# Designing a minibinder against transcription antitermination protein NusB

Target, NusB from Pseudomonadota: MITPIRGRVRARRCAVQALYQWQLAGHDPRDIIKEFVAERELVNVDMDYFSTLTREIPAHVHELQSDLQDALDRPFQELDPIERGILLIGAYELRYSPEIPWRVVINEAIELTKMFGAEQAHKYVNGVLDKVVGTSRSAEMRALSRG

Starting binder: SDDEEEAAAILAAIPDEEHAFFEILREDDADSNAVRYYVPQFSDEDLLEILAKIWRAASPRRRSKVVRYVAKFFGGGSVSEDELRRRIEEEAAR

Here is the predicted structure of the unmutated complex.
């Protein structure tokens, strides 16, 4: 049986690919979603979550880039597009999905990076998102520290 | 190191969709919001299946940690650590 966990993991994987197309081709996210549905077998994918990530991340990219920029070691535009997309997904979840604990966000982003990114890129992604957590989720971090 | 080798063996034994869940269970501060986020997303049957896969590759120390971290969320919190351990062991023996 497929779990909600697996459906969301698969949705994030689809979103990495959709955001790659968006970054390189500039296509409307809604058209990218339609193309994915029409041309791919999206087996056991959380379709609502895939759609949300693929539409909302481009719509908020300036804010997400701003959240990431101080944690990066280079300009946002110089990041590898796969790593940039994964960082945007992580930043989006940290800012807009408070129901997802920050440790879950980071660990899921690491797994995306192991699947799609360059060798060792997951260490960079981990380091960047760990810094972002300190500003985006400070109340959650303080509660765990006190516990 | 033995912990890293054990973790690699466990990761090889479980579906890659659950690797982030396993990494949460490895953390020293696995209180939590993260365990509570993941555990209810399994049926009890599916959770036992994944825990059994972890168990077969895990040291006794890891087995105890997994039970301690999961028991309060398993079955809505109605199942003791000892009972969860027994259920995992039964599943792992199949």

Every structure and binding outcome here comes from computation, not from experiment.

## Step 1

Problem: In the binder, Glu23 grazes the target's Asn107, Glu27 forms a salt bridge with target Arg103, and Tyr37 rests on target Ile100, Pro101 and Val104. What does Glu23Lys/Glu27Gln/Tyr37Asp do?

Solution: It is predicted to destabilize the complex severely, leaving no reliable binding arrangement. Putting a charge against a nonpolar patch is a plausible cause, though the swaps cannot be separated.

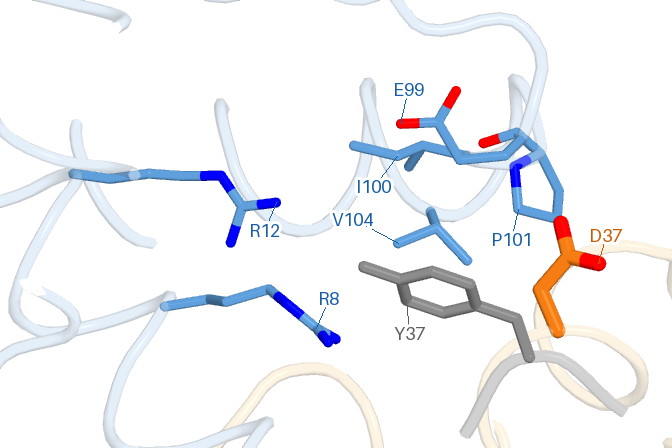
Tyr37Asp, overlaid on the earlier pose near target Ile100, Pro101 and Val104, with the old side chain gray, the new one orange and target residues blue. Here and below, any dashes link polar atoms that lie close in one sampled model; the text follows the consensus of the predictions, so the two can differ.

## Step 2

Problem: Binder Ile24 lies against target Arg103, while binder Tyr38 covers target Ile5 and Val104 and hydrogen-bonds to Glu108. How does Ile24Val/Tyr38Ile fare?

Solution: The pair is predicted to be very harmful, and the binder's placement becomes uncertain. Both side chains shrink, and isoleucine lacks tyrosine's hydroxyl, so lost reach and hydrogen bonding may both matter.

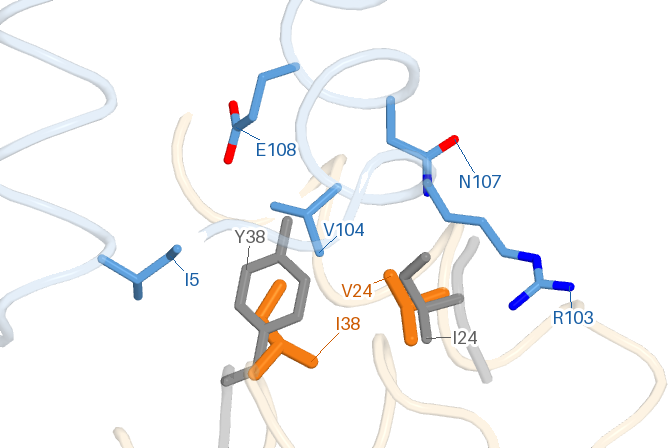
Tyr38Ile and Ile24Val beside target Ile5, Arg103, Val104 and Glu108.

## Step 3

Problem: Binder Ala20 sits against target Asn107 and Glu108, and the binder's loop residue Phe42 meets target Thr3 and Ile5. What follows from Ala20Leu/Phe42Val?

Solution: Affinity is expected to fall sharply, with no trustworthy model of the complex. Leucine may crowd a tight spot, or valine may cover too little of Ile5.

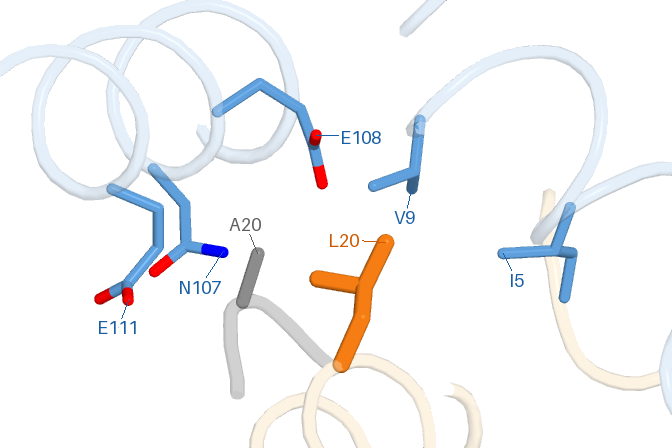
Ala20Leu near target Asn107, Glu108 and Glu111.

## Step 4

Problem: Gln41, in the binder's third helix, touches target Pro4 and Ile5 and hydrogen-bonds to the Ile5 backbone. What is the effect of Gln41Ile?

Solution: The swap is expected to enhance affinity, and this becomes the best design so far. Isoleucine keeps both neighbors without the hydrogen bond, and binder Asp31 now reaches target Arg103. A nonpolar side chain plausibly suits the nonpolar Pro4 and Ile5.

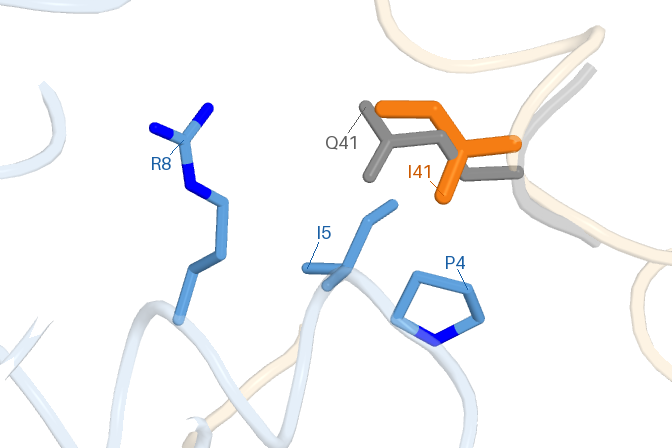
Gln41Ile beside target Pro4, Ile5 and Arg8.

## Step 5

Problem: Binder Glu23 lies near the similarly negative Glu111 of the target, and binder Ile41 contacts target Pro4 and Ile5. How does Glu23Lys/Ile41Met compare?

Solution: It is predicted to destabilize the complex greatly and is dropped. Lys23 forms a salt bridge with Glu111 but approaches the target's positive Lys114, and Met41 extends to target Arg8. Binder Glu18 gains packing with target Arg6, while binder His19 loses Glu111. These mixed changes do not explain so large a setback.

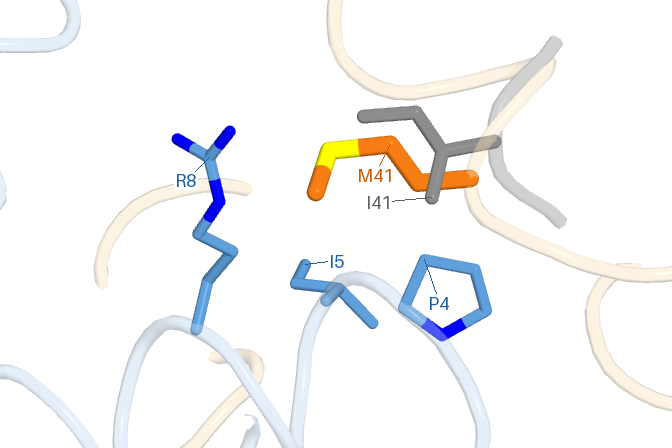
Ile41Met beside target Pro4, Ile5 and Arg8.

## Step 6

Problem: Binder Glu5 makes no lasting contact with NusB, Glu23 still faces target Glu111, and Ile41 touches target Pro4 and Ile5. What does Glu5Ala/Glu23Arg/Ile41Gln do?

Solution: The combination is predicted to be helpful and is carried forward. Ala5 stays off the interface, and the restored Gln41 contacts Pro4 and Ile5. Arg23 pairs with Glu111, despite target Lys114 nearby. Turning repulsion into attraction may contribute, but lysine made that salt bridge in step 5, so it guarantees nothing.

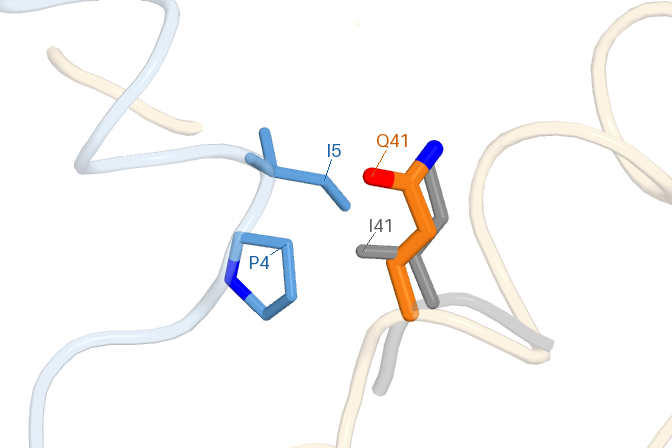
Ile41Gln beside target Pro4 and Ile5.

## Step 7

Problem: Ser32, in the binder's third helix, has no regular partner on NusB, and Ile50, in the fourth, only brushes target Arg6. What comes of Ser32Asp/Ile50Phe?

Solution: These swaps are predicted to stabilize the complex, giving a new best design so far. Neither new residue holds a contact with NusB. Binder Arg23 settles against target Asn107, while binder Gln41 loses target Pro4. The contacts offer no clear explanation, and the effect may be indirect.

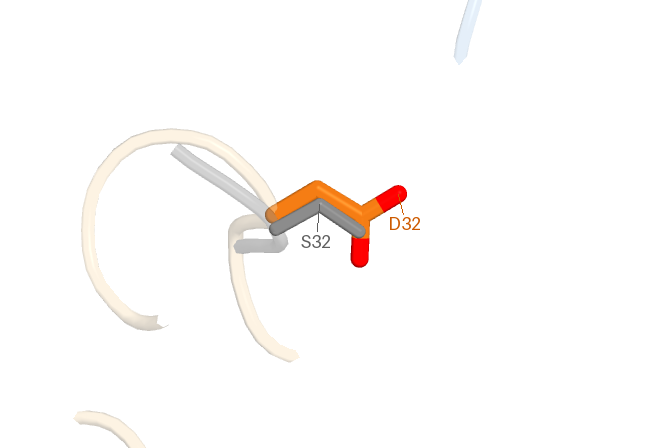
Ser32Asp, with no target residue near enough to draw.

## Step 8

Problem: His19, in the binder's second helix, leans on target Glu111. Does His19Arg change anything?

Solution: The swap is predicted to be harmless but brings no gain, so histidine stays. Arginine also leans on Glu111 without forming a salt bridge, which may be why its charge adds nothing.

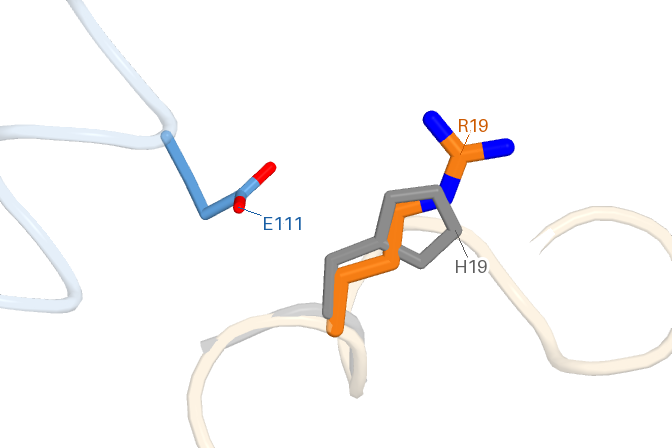
His19Arg beside target Glu111.

## Step 9

Problem: Binder Asp16 and Glu18 form salt bridges with target Arg13 and Arg6, respectively, and binder Ala20 sits against target Asn107 and Glu108. How does Asp16Thr/Glu18Trp/Ala20Arg fare?

Solution: A large loss of affinity is expected. The binder moves, and Thr16 and Trp18 make no lasting contacts. Arg20 pairs with Glu108, touches target Val9 and Glu111 and makes a backbone hydrogen bond with Asn107, but nears the positive Arg13. Binder Tyr38 gains a hydrogen bond to Asn107, while binder Glu17 loses its bridge to target Arg10 and its packing with Val9 and Arg13. The new contacts probably cannot repay the disrupted charge pairing.

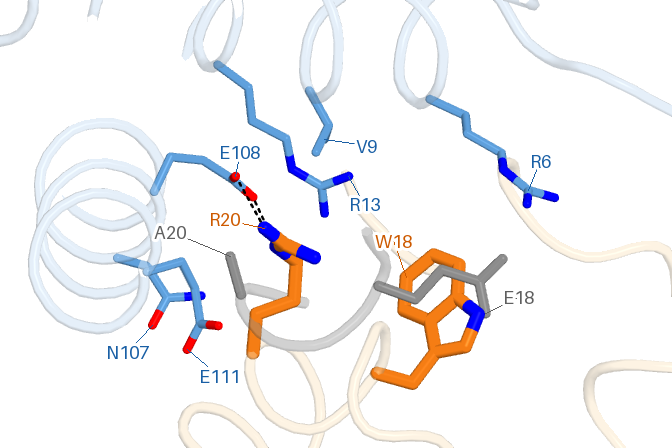
Ala20Arg and Glu18Trp among target Arg6, Arg13, Asn107 and Glu108.

## Step 10

Problem: Binder Tyr38 covers target Ile5 and Val104 and hydrogen-bonds to Glu108. What happens with Tyr38Met?

Solution: Methionine is expected to reduce affinity. It keeps both nonpolar contacts but loses the hydrogen bond. Binder Ile24 trades target Arg103 for Val104, binder Tyr37 gains target Glu99, and binder Arg23 loses its packing with target Asn107. This lone swap suggests that tyrosine's hydroxyl, its ring or both matter.

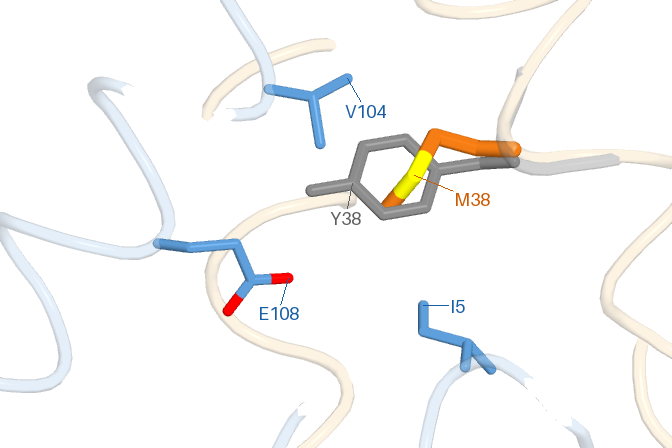
Tyr38Met beside target Ile5, Val104 and Glu108.

## Step 11

Problem: Binder Glu17 nestles among target Arg6, Val9, Arg10 and Arg13, forming salt bridges with Arg10 and Arg13. Binder Asp31 pairs with target Arg103. What does Glu17Phe/Asp31Glu do?

Solution: The pair is predicted to be very harmful, and no dependable placement emerges. Glu31 preserves its charge, whereas Phe17 puts a bulky neutral ring among arginines, making it the likelier cause.

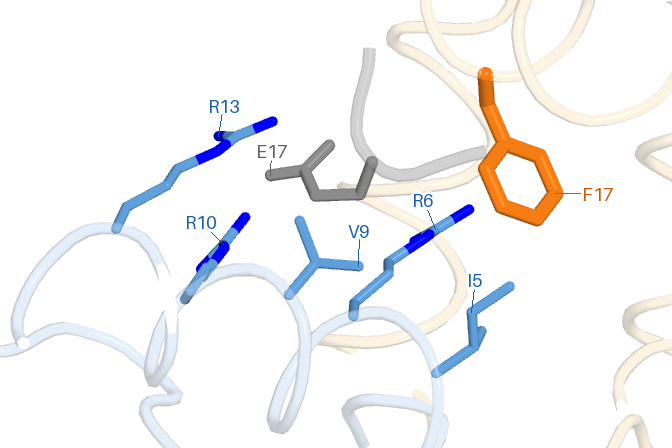
Glu17Phe, overlaid on the earlier pose near target Arg6, Val9, Arg10 and Arg13.

## Step 12

Problem: Binder Arg23 hydrogen-bonds to target Asn107 and pairs with Glu111. Binder Ile24 touches target Arg103, and binder Tyr37 spans target Ile100, Pro101 and Val104. What follows from Arg23Asn/Ile24Leu/Tyr37Thr?

Solution: The complex is predicted to be strongly destabilized. Asn23 keeps only a hydrogen bond to Glu111, Leu24 merely skims Arg103 and Asn107, and Thr37 misses Ile100. Binder Ala34 gains Arg103, but binder Glu18 and Asp31 lose their salt bridges. The interface seems to loosen in several places at once.

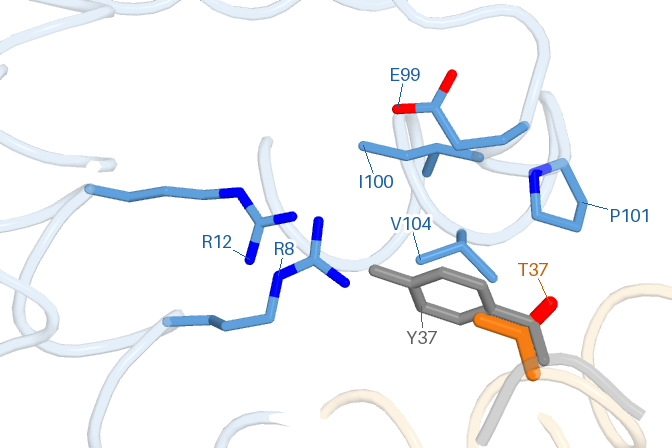
Tyr37Thr near target Ile100, Pro101 and Val104.

## Step 13

Problem: Binder Ile24 touches target Arg103, binder Tyr38 engages target Ile5, Val104 and Glu108, and binder Asp46 meets target Thr3. How does Ile24Met/Tyr38Leu/Asp46Glu compare?

Solution: It is expected to reduce affinity sharply, and the complex cannot be modelled with confidence. Losing Tyr38 may contribute, as step 10 suggests, but the other swaps could share the blame.

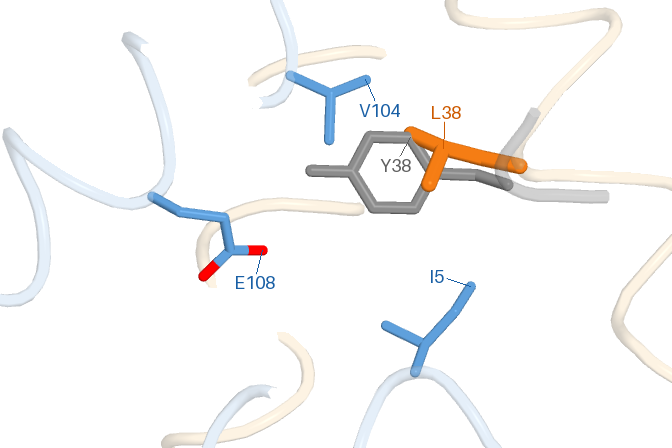
Tyr38Leu beside target Ile5, Val104 and Glu108.

## Step 14

Problem: Binder Asp16 pairs with target Arg13, binder Ala34 grazes target Pro101 and Val104, and binder Tyr37 covers both of these and Ile100. What is the effect of Asp16Leu/Ala34Asp/Tyr37Arg?

Solution: Severe harm to binding is predicted, with no reliable arrangement found. The swaps remove an acidic partner for Arg13 and bring charges to a nonpolar patch, and either could be costly.

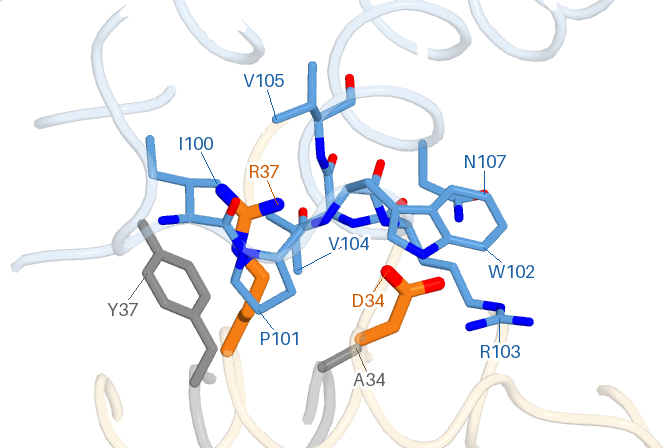
Tyr37Arg and Ala34Asp, overlaid on the earlier pose near target Ile100, Pro101 and Val104.

## Step 15

Problem: Binder Ala20 sits against target Asn107 and Glu108. What does Ala20Ser do?

Solution: Serine is predicted to destabilize the complex and is not kept. It retains both contacts, and binder Gln41 regains target Pro4, but binder His19 and Arg23 lose their packing with target Glu111 and Asn107, respectively. Even an added hydroxyl may disturb a close fit, consistent with the setbacks involving leucine and arginine here.

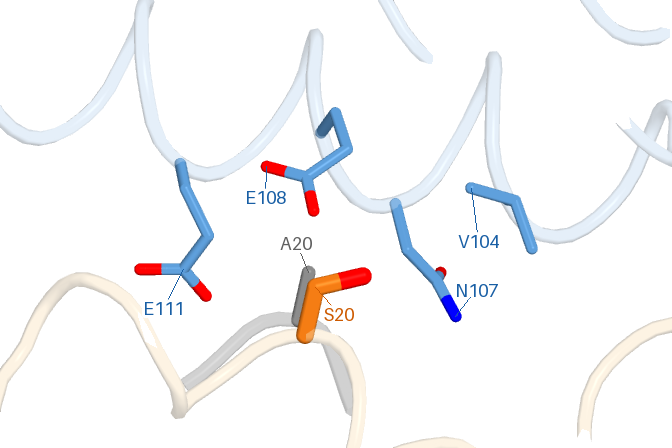
Ala20Ser near target Val104, Asn107, Glu108 and Glu111.

## The final design

The best design overall comes from step 7 and differs from the start by Glu5Ala/Glu23Arg/Ser32Asp/Ile50Phe. Its interface is modelled with confidence, and it is predicted to bind far better than the starting design.

Final binder: SDDEAEAAAILAAIPDEEHAFFRILREDDADDNAVRYYVPQFSDEDLLEFLAKIWRAASPRRRSKVVRYVAKFFGGGSVSEDELRRRIEEEAAR

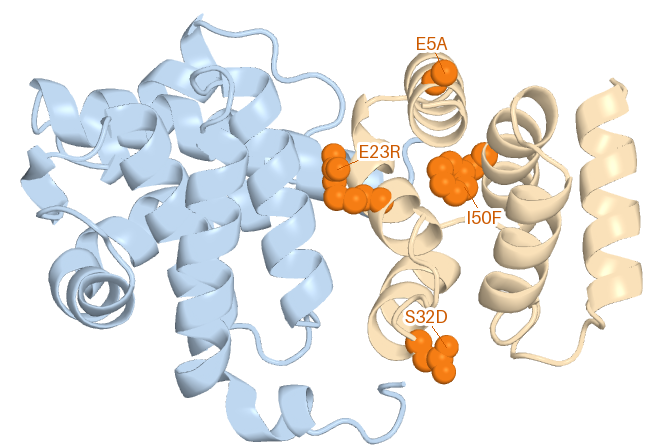
The final complex, with the target pale blue, the binder pale orange and side chains that differ from the start as orange spheres.

## What NusB wants from a binder

The predictions favor acidic side chains facing the target's arginines: binder Asp16, Glu17 and Glu18 toward Arg6, Arg10 and Arg13, and Asp31 toward Arg103. Binder Arg23 appears to suit target Asn107 and Glu111. These preferences rest on contacts and combined swaps.

Single swaps give firmer support to a small alanine at binder position 20, against target Asn107 and Glu108, and to tyrosine at 38, which joins nonpolar packing with a hydrogen bond to Glu108. Binder Tyr37 covers target Ile100, Pro101 and Val104, with binder Ile24 against target Arg103 and binder Phe42 against target Ile5. Position 41 accepts isoleucine or glutamine, and position 19 histidine or arginine.

The predictions argue against enlarging Ala20, replacing either tyrosine, removing the acidic side chains that face the arginines, or placing charges on the nonpolar patch around target Pro101 and Val104.